# Side-chain changes in a minibinder for LolA

The target is the outer membrane lipoprotein carrier protein LolA, from Bacteroidota.

Target sequence: MLLIKKFGFFLSFILGLTTIAVSQHAGFSPLTDSVSFKNNLAKTAKETKTIQSDFVQEKNLNVLAEKIITKGTFMFKKDNMLRWQYTDPFQYLIIMNKNKVFIKDDSRENKYDMQSNKMFQEINNMIINSVQGNVLNSKDYHIKYYQNEKYYLVDLTPLNKNMKGFLKTISLYFDKKDFTVSKLTMTEPSGDYTNIAFINKKVNAEISDEKFHIK

Starting minibinder: MSTKEKISELQKNKAKFLKLAAKDEGTDEDIEEFKKILEEVYELGDLSGNESYGEKLKAIYEEYKENGKFSKASIKAMELLIQFSILYLALEQ

Structure prediction before any mutation:
Amino acid sequence: MLLIKKFGFFLSFILGLTTIAVSQHAGFSPLTDSVSFKNNLAKTAKETKTIQSDFVQEKNLNVLAEKIITKGTFMFKKDNMLRWQYTDPFQYLIIMNKNKVFIKDDSRENKYDMQSNKMFQEINNMIINSVQGNVLNSKDYHIKYYQNEKYYLVDLTPLNKNMKGFLKTISLYFDKKDFTVSKLTMTEPSGDYTNIAFINKKVNAEISDEKFHIK
Amino acid sequence: MSTKEKISELQKNKAKFLKLAAKDEGTDEDIEEFKKILEEVYELGDLSGNESYGEKLKAIYEEYKENGKFSKASIKAMELLIQFSILYLALEQ
């Protein structure tokens, strides 16, 4: 009886150490040949003129038992035209066109010059660059590469101390078949995280410039 | 109050709200704290000219006062409202 309890305690200690070592990206292994991935991503970014998709956003707030789910539509058109539309529970519309940003909700609308807001521009540029595959050349992030059978996974950790106050990591999941972003995860220092999944993606379908007009 | 200070206070109010939302049932003291959170969010978010937001926030307050708990829809609305209010403030700089 006493010897069995001591053996069980010892075994639990060993298993606990091994599980800790594996926990960060279950099912992913480090990518040893990032050059090939980077080259394919750059080619895809060069050939991509438009992207449109639906999106599902899951926000996991550390203190809550339930996730907050938001849905909408996303459009990208080269160069630097972006449209995010949230439809539930509020109508939020964000349009970026060149250096201008338009934000509209149920009762407010505003137009902004992106040159006056570096932090917002940096976040939106990260999303655009992720979709285009340009993020891998950023000097503002420490970058780690992983893969599994379905995805390349790119972890970005900000080097800028101001950004570290808002953002712990960004994780980008690139589909191995087409080198487009299938989902991303933003993790905050608090442990809160946001998942965005892009679904029903259409690449290089025609999108009118009028979708990105700022009135 | 500076825009940076307004953003910091909205972030604090988000944290306070989430602590209330994590409870199984709010006390009378919690309901009073939520009233203060709403007043600060309304003012710091510059929502005073927006009757639609005032009505939505009042509905959430009455729900919490009556039920002692927030619905999923109310939690979602509060989180998004605070987050977008911070975004508007950040863009004004």

Every structure and effect we discuss is a prediction, and no binding measurements are involved.

## 1. L47D

We begin with L47D in a binder loop, and predicted affinity is lower than for the starting design, which remains our reference. The leucine only grazes the target's R108. You might expect aspartate to pair with that arginine, but the calculation cannot place this design reliably, so contacts offer no explanation.

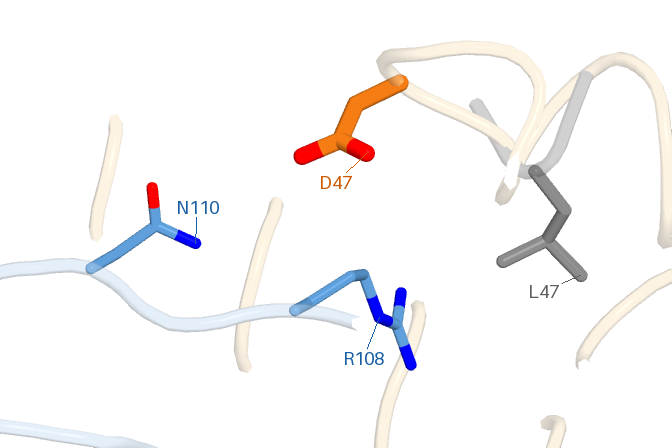
L47D, overlaid on the earlier pose near target R108 and N110, with the old side chain gray, the new one orange and target residues blue. In every panel, a dashed line is a polar contact in that particular model; the text counts only contacts that most of the models share.

## 2. L18V and Y53Q

With L18V in helix 1 and Y53Q in helix 3, computed binding is about level, and we keep the reference. Valine still meets the target's V63 and L64 but loses L61. Glutamine trades tyrosine's hydrogen bond to target D105 for one to Y92, and rests against F90. Binder N50 and S52 gain hydrogen bonds to target D105 and D106, so gains and losses may cancel.

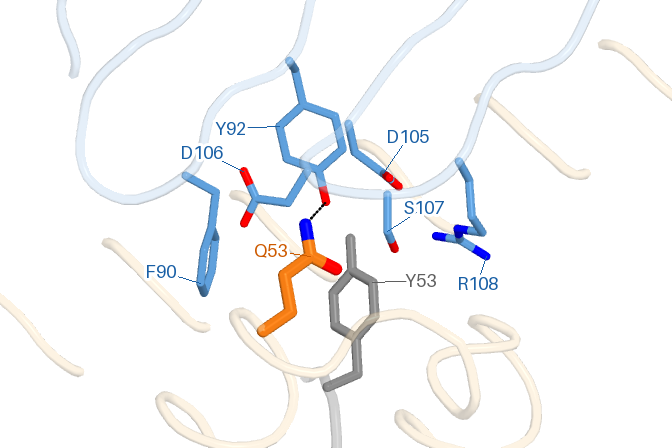
Y53Q with target F90, Y92 and D105 through R108.

## 3. E43D and Y88R

Pairing E43D in helix 2 with Y88R in helix 4 is favored by the calculation, and this becomes the reference. Position 43 has no lasting target contact either way. The tyrosine lay against target I103, D105, R108 and N110, hydrogen bonding to D105. Arginine keeps I103, forms a salt bridge with D105 and hydrogen bonds to N110. That plausibly outweighs the positive charge of target R108 nearby, though we cannot separate the two changes.

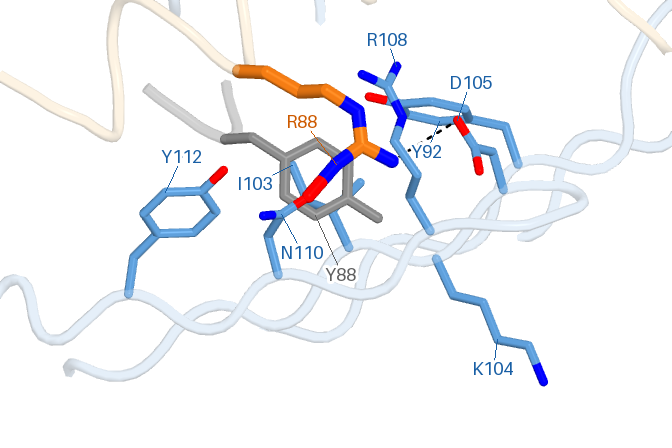
Y88R with target I103, D105, R108, N110 and their neighbors.

## 4. A77V

A77V, in helix 4, leaves predicted affinity essentially unchanged and is not carried forward. Alanine touches the target's F90, whereas valine touches P89. Elsewhere, binder D46 gains a salt bridge to target R108, while binder R88 loses its bonds to D105 and N110. The extra bulk seems to buy nothing overall.

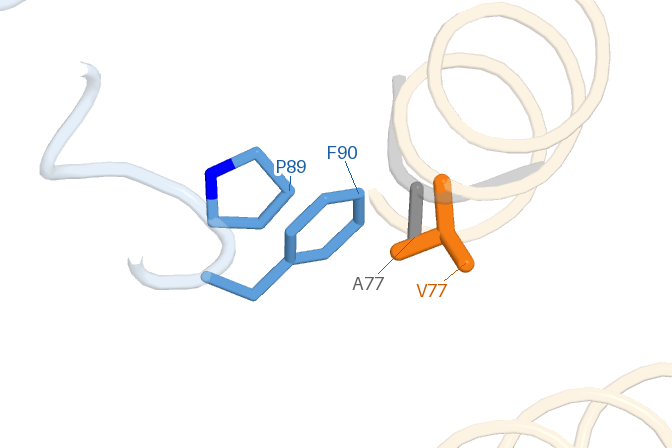
A77V beside target P89 and F90.

## 5. Q11L and Q83F

Now take Q11L in helix 1 with Q83F in helix 4. Computed binding goes down, so the reference stands. Q83 only brushes the target's K59, and neither new side chain finds a steady partner. The binder gains packing on target L64, but its L18 loses L61 and its E79 loses packing on K59 and I68. Perhaps the changes disturb their neighbors without adding anything themselves.

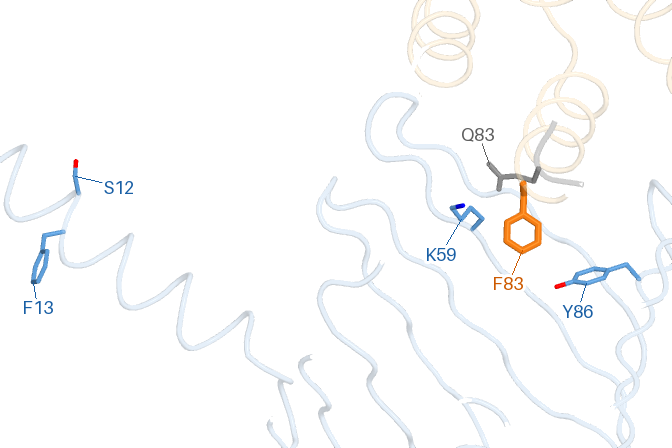
Q83F with target S12, F13, K59 and Y86.

## 6. L80M

L80M, in helix 4, is expected to give a stronger binder, and we adopt it as the reference. Leucine sits against the target's T70 and P89. Methionine keeps P89, gives up T70, and reaches Y86 and D88. Its longer, flexible side chain probably fits this surface better, and sulfur is a good neighbor for an aromatic ring.

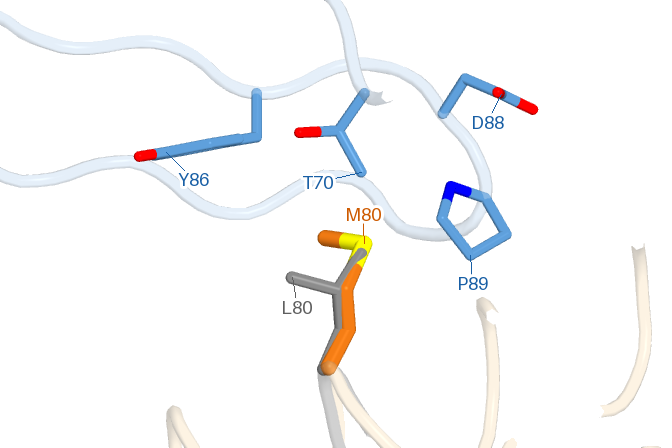
L80M with target T70, Y86, D88 and P89.

## 7. L87K

For L87K, also in helix 4, predicted affinity is far lower, and we discard it. Leucine lies against the target's I103, but with lysine the model finds no dependable arrangement of the complex. A likely reason is the cost of stripping water from a charged group to set it against a hydrophobic surface.

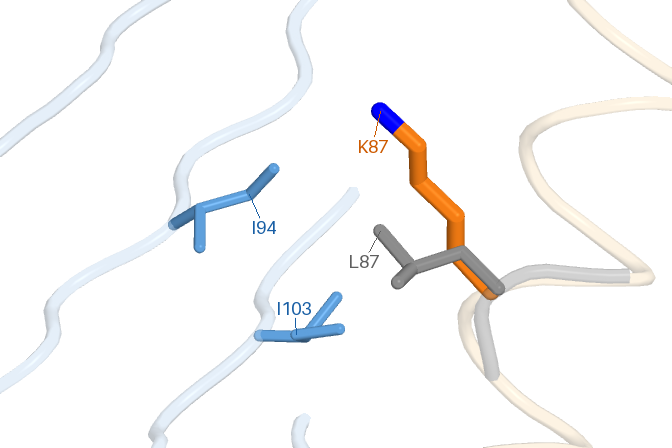
L87K, overlaid on the earlier pose, with target I94 and I103.

## 8. R88I

Next comes R88I, which is strongly disfavored by the calculation and is not kept. In the current model, the arginine is notable only for lying near the target's like-charged R108, so removing it might look helpful. Yet isoleucine merely skims target I103, R108 and Y112, and binder L87 and L91 both lose I103. A short, branched residue here may unsettle the neighboring hydrophobic packing.

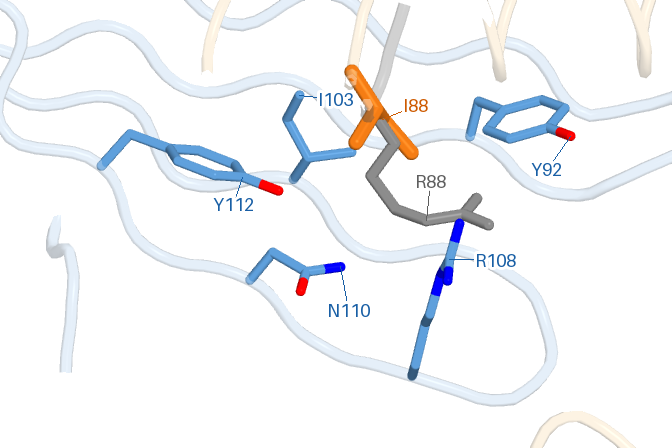
R88I with target Y92, I103, R108, N110 and Y112.

## 9. Y53V and K56L

When we make Y53V and K56L together in helix 3, computed binding goes down sharply, and the reference holds. Y53 lies against the target's F90 and D105 and hydrogen bonds to D105, while valine makes no persistent contact. K56 also leans on F90, which leucine hardly reaches. Both positions may need length, though the pair cannot tell us which matters more.

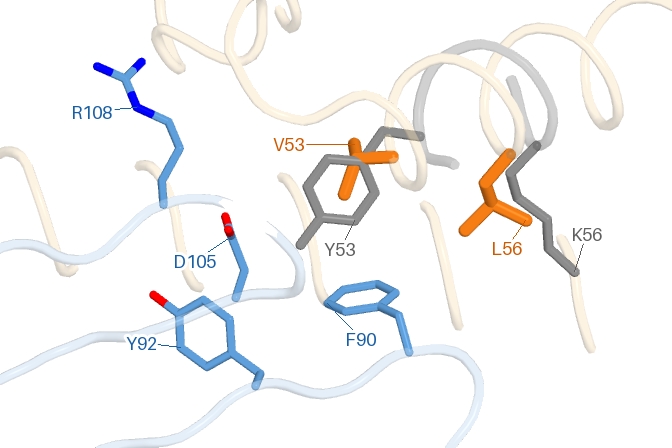
Y53V and K56L with target F90, Y92, D105 and R108.

## 10. N50S and Y53K

With N50S in the loop before helix 3, plus Y53K, predicted affinity is higher, and we have a new reference. Asparagine rested on the target's S107; serine hydrogen bonds to D106. Lysine keeps tyrosine's contact with target F90 and forms salt bridges with D105 and D106. Binder D46 also pairs with target R108, and binder S52 bonds to D106.

Notice how lysine suits this spot, with a hydrocarbon stem for the ring and a positive tip for the acids. That is an appealing explanation, but the credit belongs to the two changes jointly.

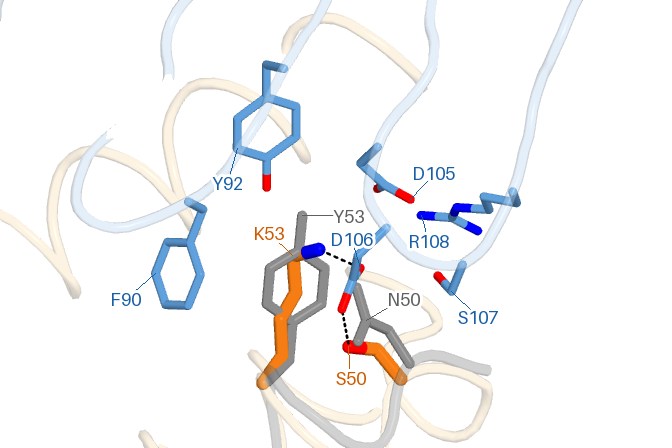
Y53K and N50S with target F90, Y92 and D105 through R108.

## 11. E79D and L81I

The design with E79D and L81I, both in helix 4, is expected to be a much weaker binder, so we set it aside. Aspartate keeps the salt bridge to target K59 but packs against L61 in place of I68. Isoleucine loses leucine's contact with target F90. The binder also shifts: its L18 leaves target L61, V63 and L64, and helix 1 picks up target F166 and E188. Losing that hydrophobic patch may account for much of the drop.

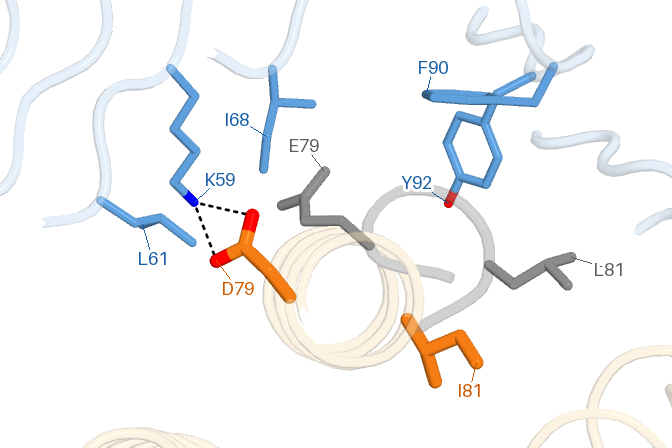
E79D and L81I with target K59, L61, I68, F90 and Y92.

## 12. A77V

We return to A77V on the current reference, and this time it is disfavored by the calculation. Alanine already touches the target's P89 and F90, and valine adds no partner, while binder S52 loses its hydrogen bond to target D106. The local contacts do not explain the decline. Valine helps in neither setting, so alanine stays.

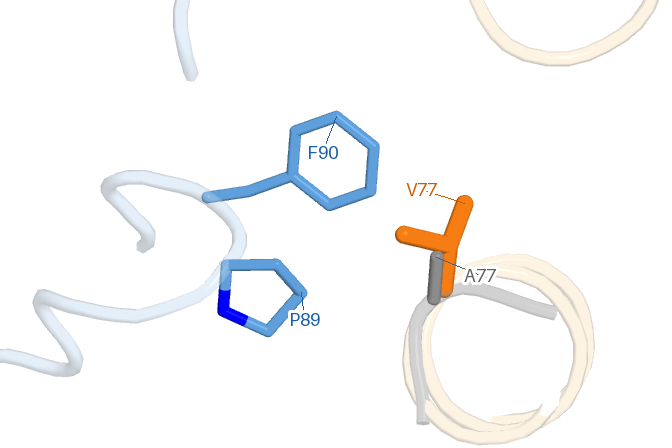
A77V beside target P89 and F90.

## 13. L91E and E92R

L91E and E92R, at the end of helix 4, send computed binding far down, and neither is retained. L91 nestles among the target's V101, I103, Y112, M114 and F120; glutamate keeps only M114. E92 lies against target Y112, whereas arginine just grazes S116. Putting a charge into that hydrophobic cluster is the likelier problem, although the arginine may contribute.

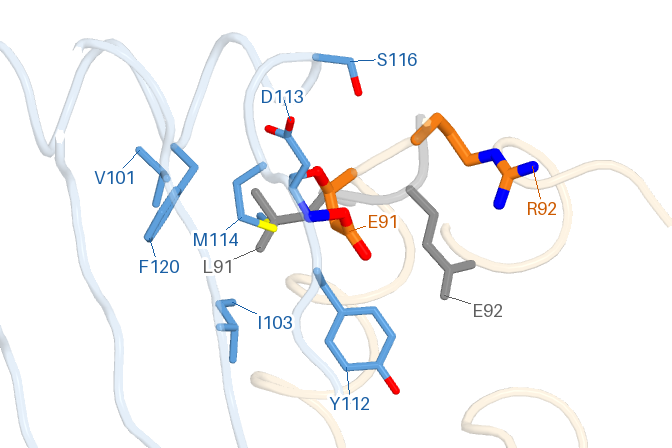
L91E and E92R with target V101, I103, Y112, M114, S116 and F120.

## 14. L18M and M80V

Predicted affinity is lower for L18M with M80V, leaving the reference in place. Methionine at 18 holds the target's L61 and L64 but misses V63. M80 now spans target Y86, P89, F90 and Y92, and valine reaches only P89 and Y92. The shortfall fits the idea that position 80 needs reach, but both changes give up packing.

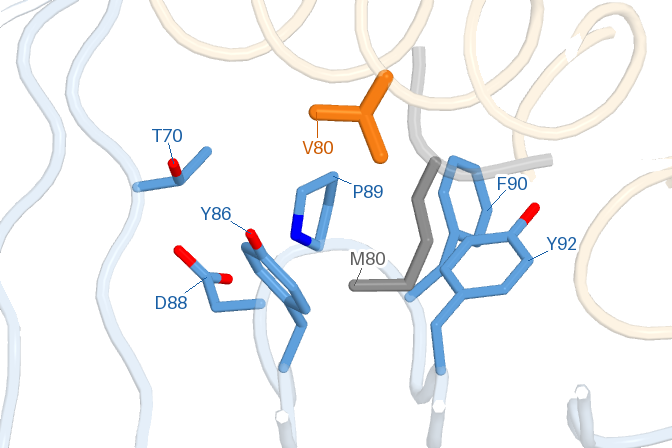
M80V with target Y86, P89, F90, Y92 and nearby residues.

## 15. L81W and L91V

The calculation heavily disfavors L81W combined with L91V, and we keep both leucines. Tryptophan, for all its size, meets only the target's F90, as leucine does. Valine retains target Y112, M114 and F120 but falls short of V101 and I103. Binder S50 and S52 also lose their hydrogen bonds to target D106. Hydrophobicity alone may be insufficient at 91, though the tryptophan could share the blame.

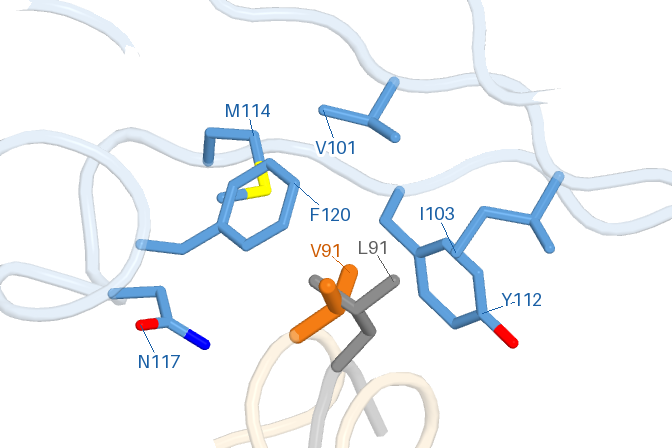
L91V with target V101, I103, Y112, M114, N117 and F120.

## 16. Q83N and R88T

With Q83N and R88T we expect a weaker binder, so the reference is unchanged. Position 83 stays at the fringe of the target's K59. Here R88 packs against target I103 and R108, forms a salt bridge with D105 and hydrogen bonds to N110. Threonine makes only glancing contact with I103, N110 and Y112. Like isoleucine, it is probably too short to do arginine's job.

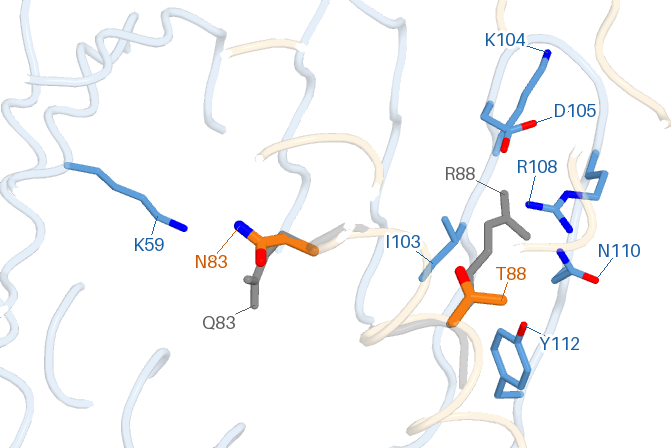
R88T and Q83N with target K59, I103, D105, R108, N110 and Y112.

## 17. E79D

Taking E79D by itself, computed binding goes down, and glutamate stays. Both acids pack against the target's K59 and I68 and form a salt bridge with K59, so the contacts do not reveal the cause. The shorter side chain may make that bridge less comfortably, and aspartate is generally less suited to a helix.

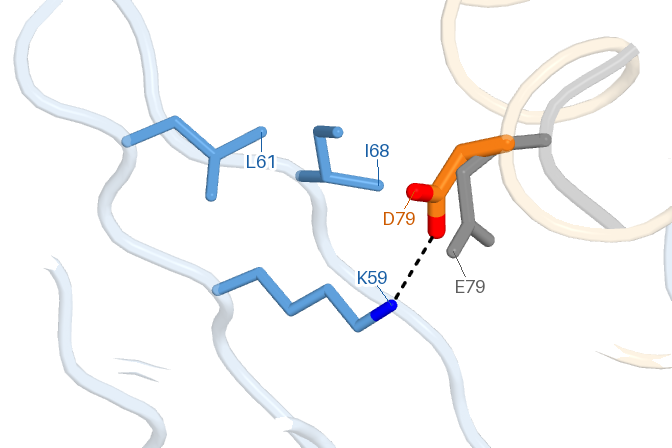
E79D with target K59, L61 and I68.

## 18. L81I

L81I alone also has lower predicted affinity, and we leave it out. Both isomers touch the target's F90, and the backbone of binder G49 gains a hydrogen bond to target S107, so no lost contact explains this. Branching close to the backbone may fit the helix less well. Each change from design 11 is therefore unfavorable separately, though less so than the pair.

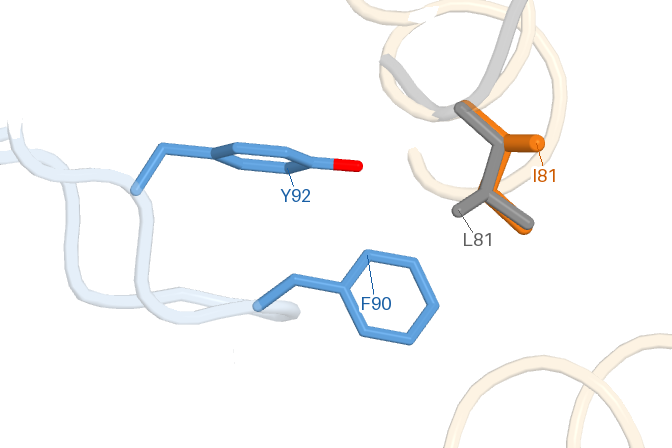
L81I with target F90 and Y92.

## What this target wants

The best design overall is design 10, carrying E43D, N50S, Y53K, L80M and Y88R. Its interface is modelled with confidence, and its predicted affinity is far higher than at the start.

Final sequence: MSTKEKISELQKNKAKFLKLAAKDEGTDEDIEEFKKILEEVYDLGDLSGSESKGEKLKAIYEEYKENGKFSKASIKAMEMLIQFSILRLALEQ

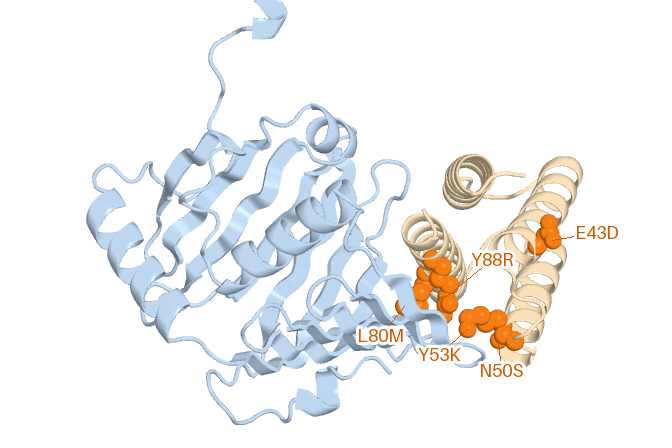
The final complex, with the target pale blue, the binder pale orange and side chains that differ from the start as orange spheres.

So what do the predictions favor? First, they favor well-fitted hydrophobic side chains along binder helix 4. Leucines at 87 and 91 cover the target's I103 and the cluster around it. Methionine at 80 and leucine at 81 meet the aromatic surface around target F90, with a small alanine at 77. Binder F84, never varied, lies against target Y86, Y92 and I94, while L18 in helix 1 covers the target's L61, V63 and L64.

Second, they favor long, complementary charges around that core. Binder K53 and R88 face the target's acidic D105, with K53 also reaching D106, where binder serines 50 and 52 add hydrogen bonds. Glutamate at 79 pairs with target K59. The unvaried binder lysines 72 and 76 pair with target E66 and D88.

Finally, the predictions argue against charge at 87 and probably 91, and against shortening 79 or 88. Short, branched residues at 53, 80 and 91 also appear in disfavored designs, though always alongside another change. Keeping the right charge or hydrophobic character is only part of what these models favor: the side chain also needs the length and shape to fit against its partner.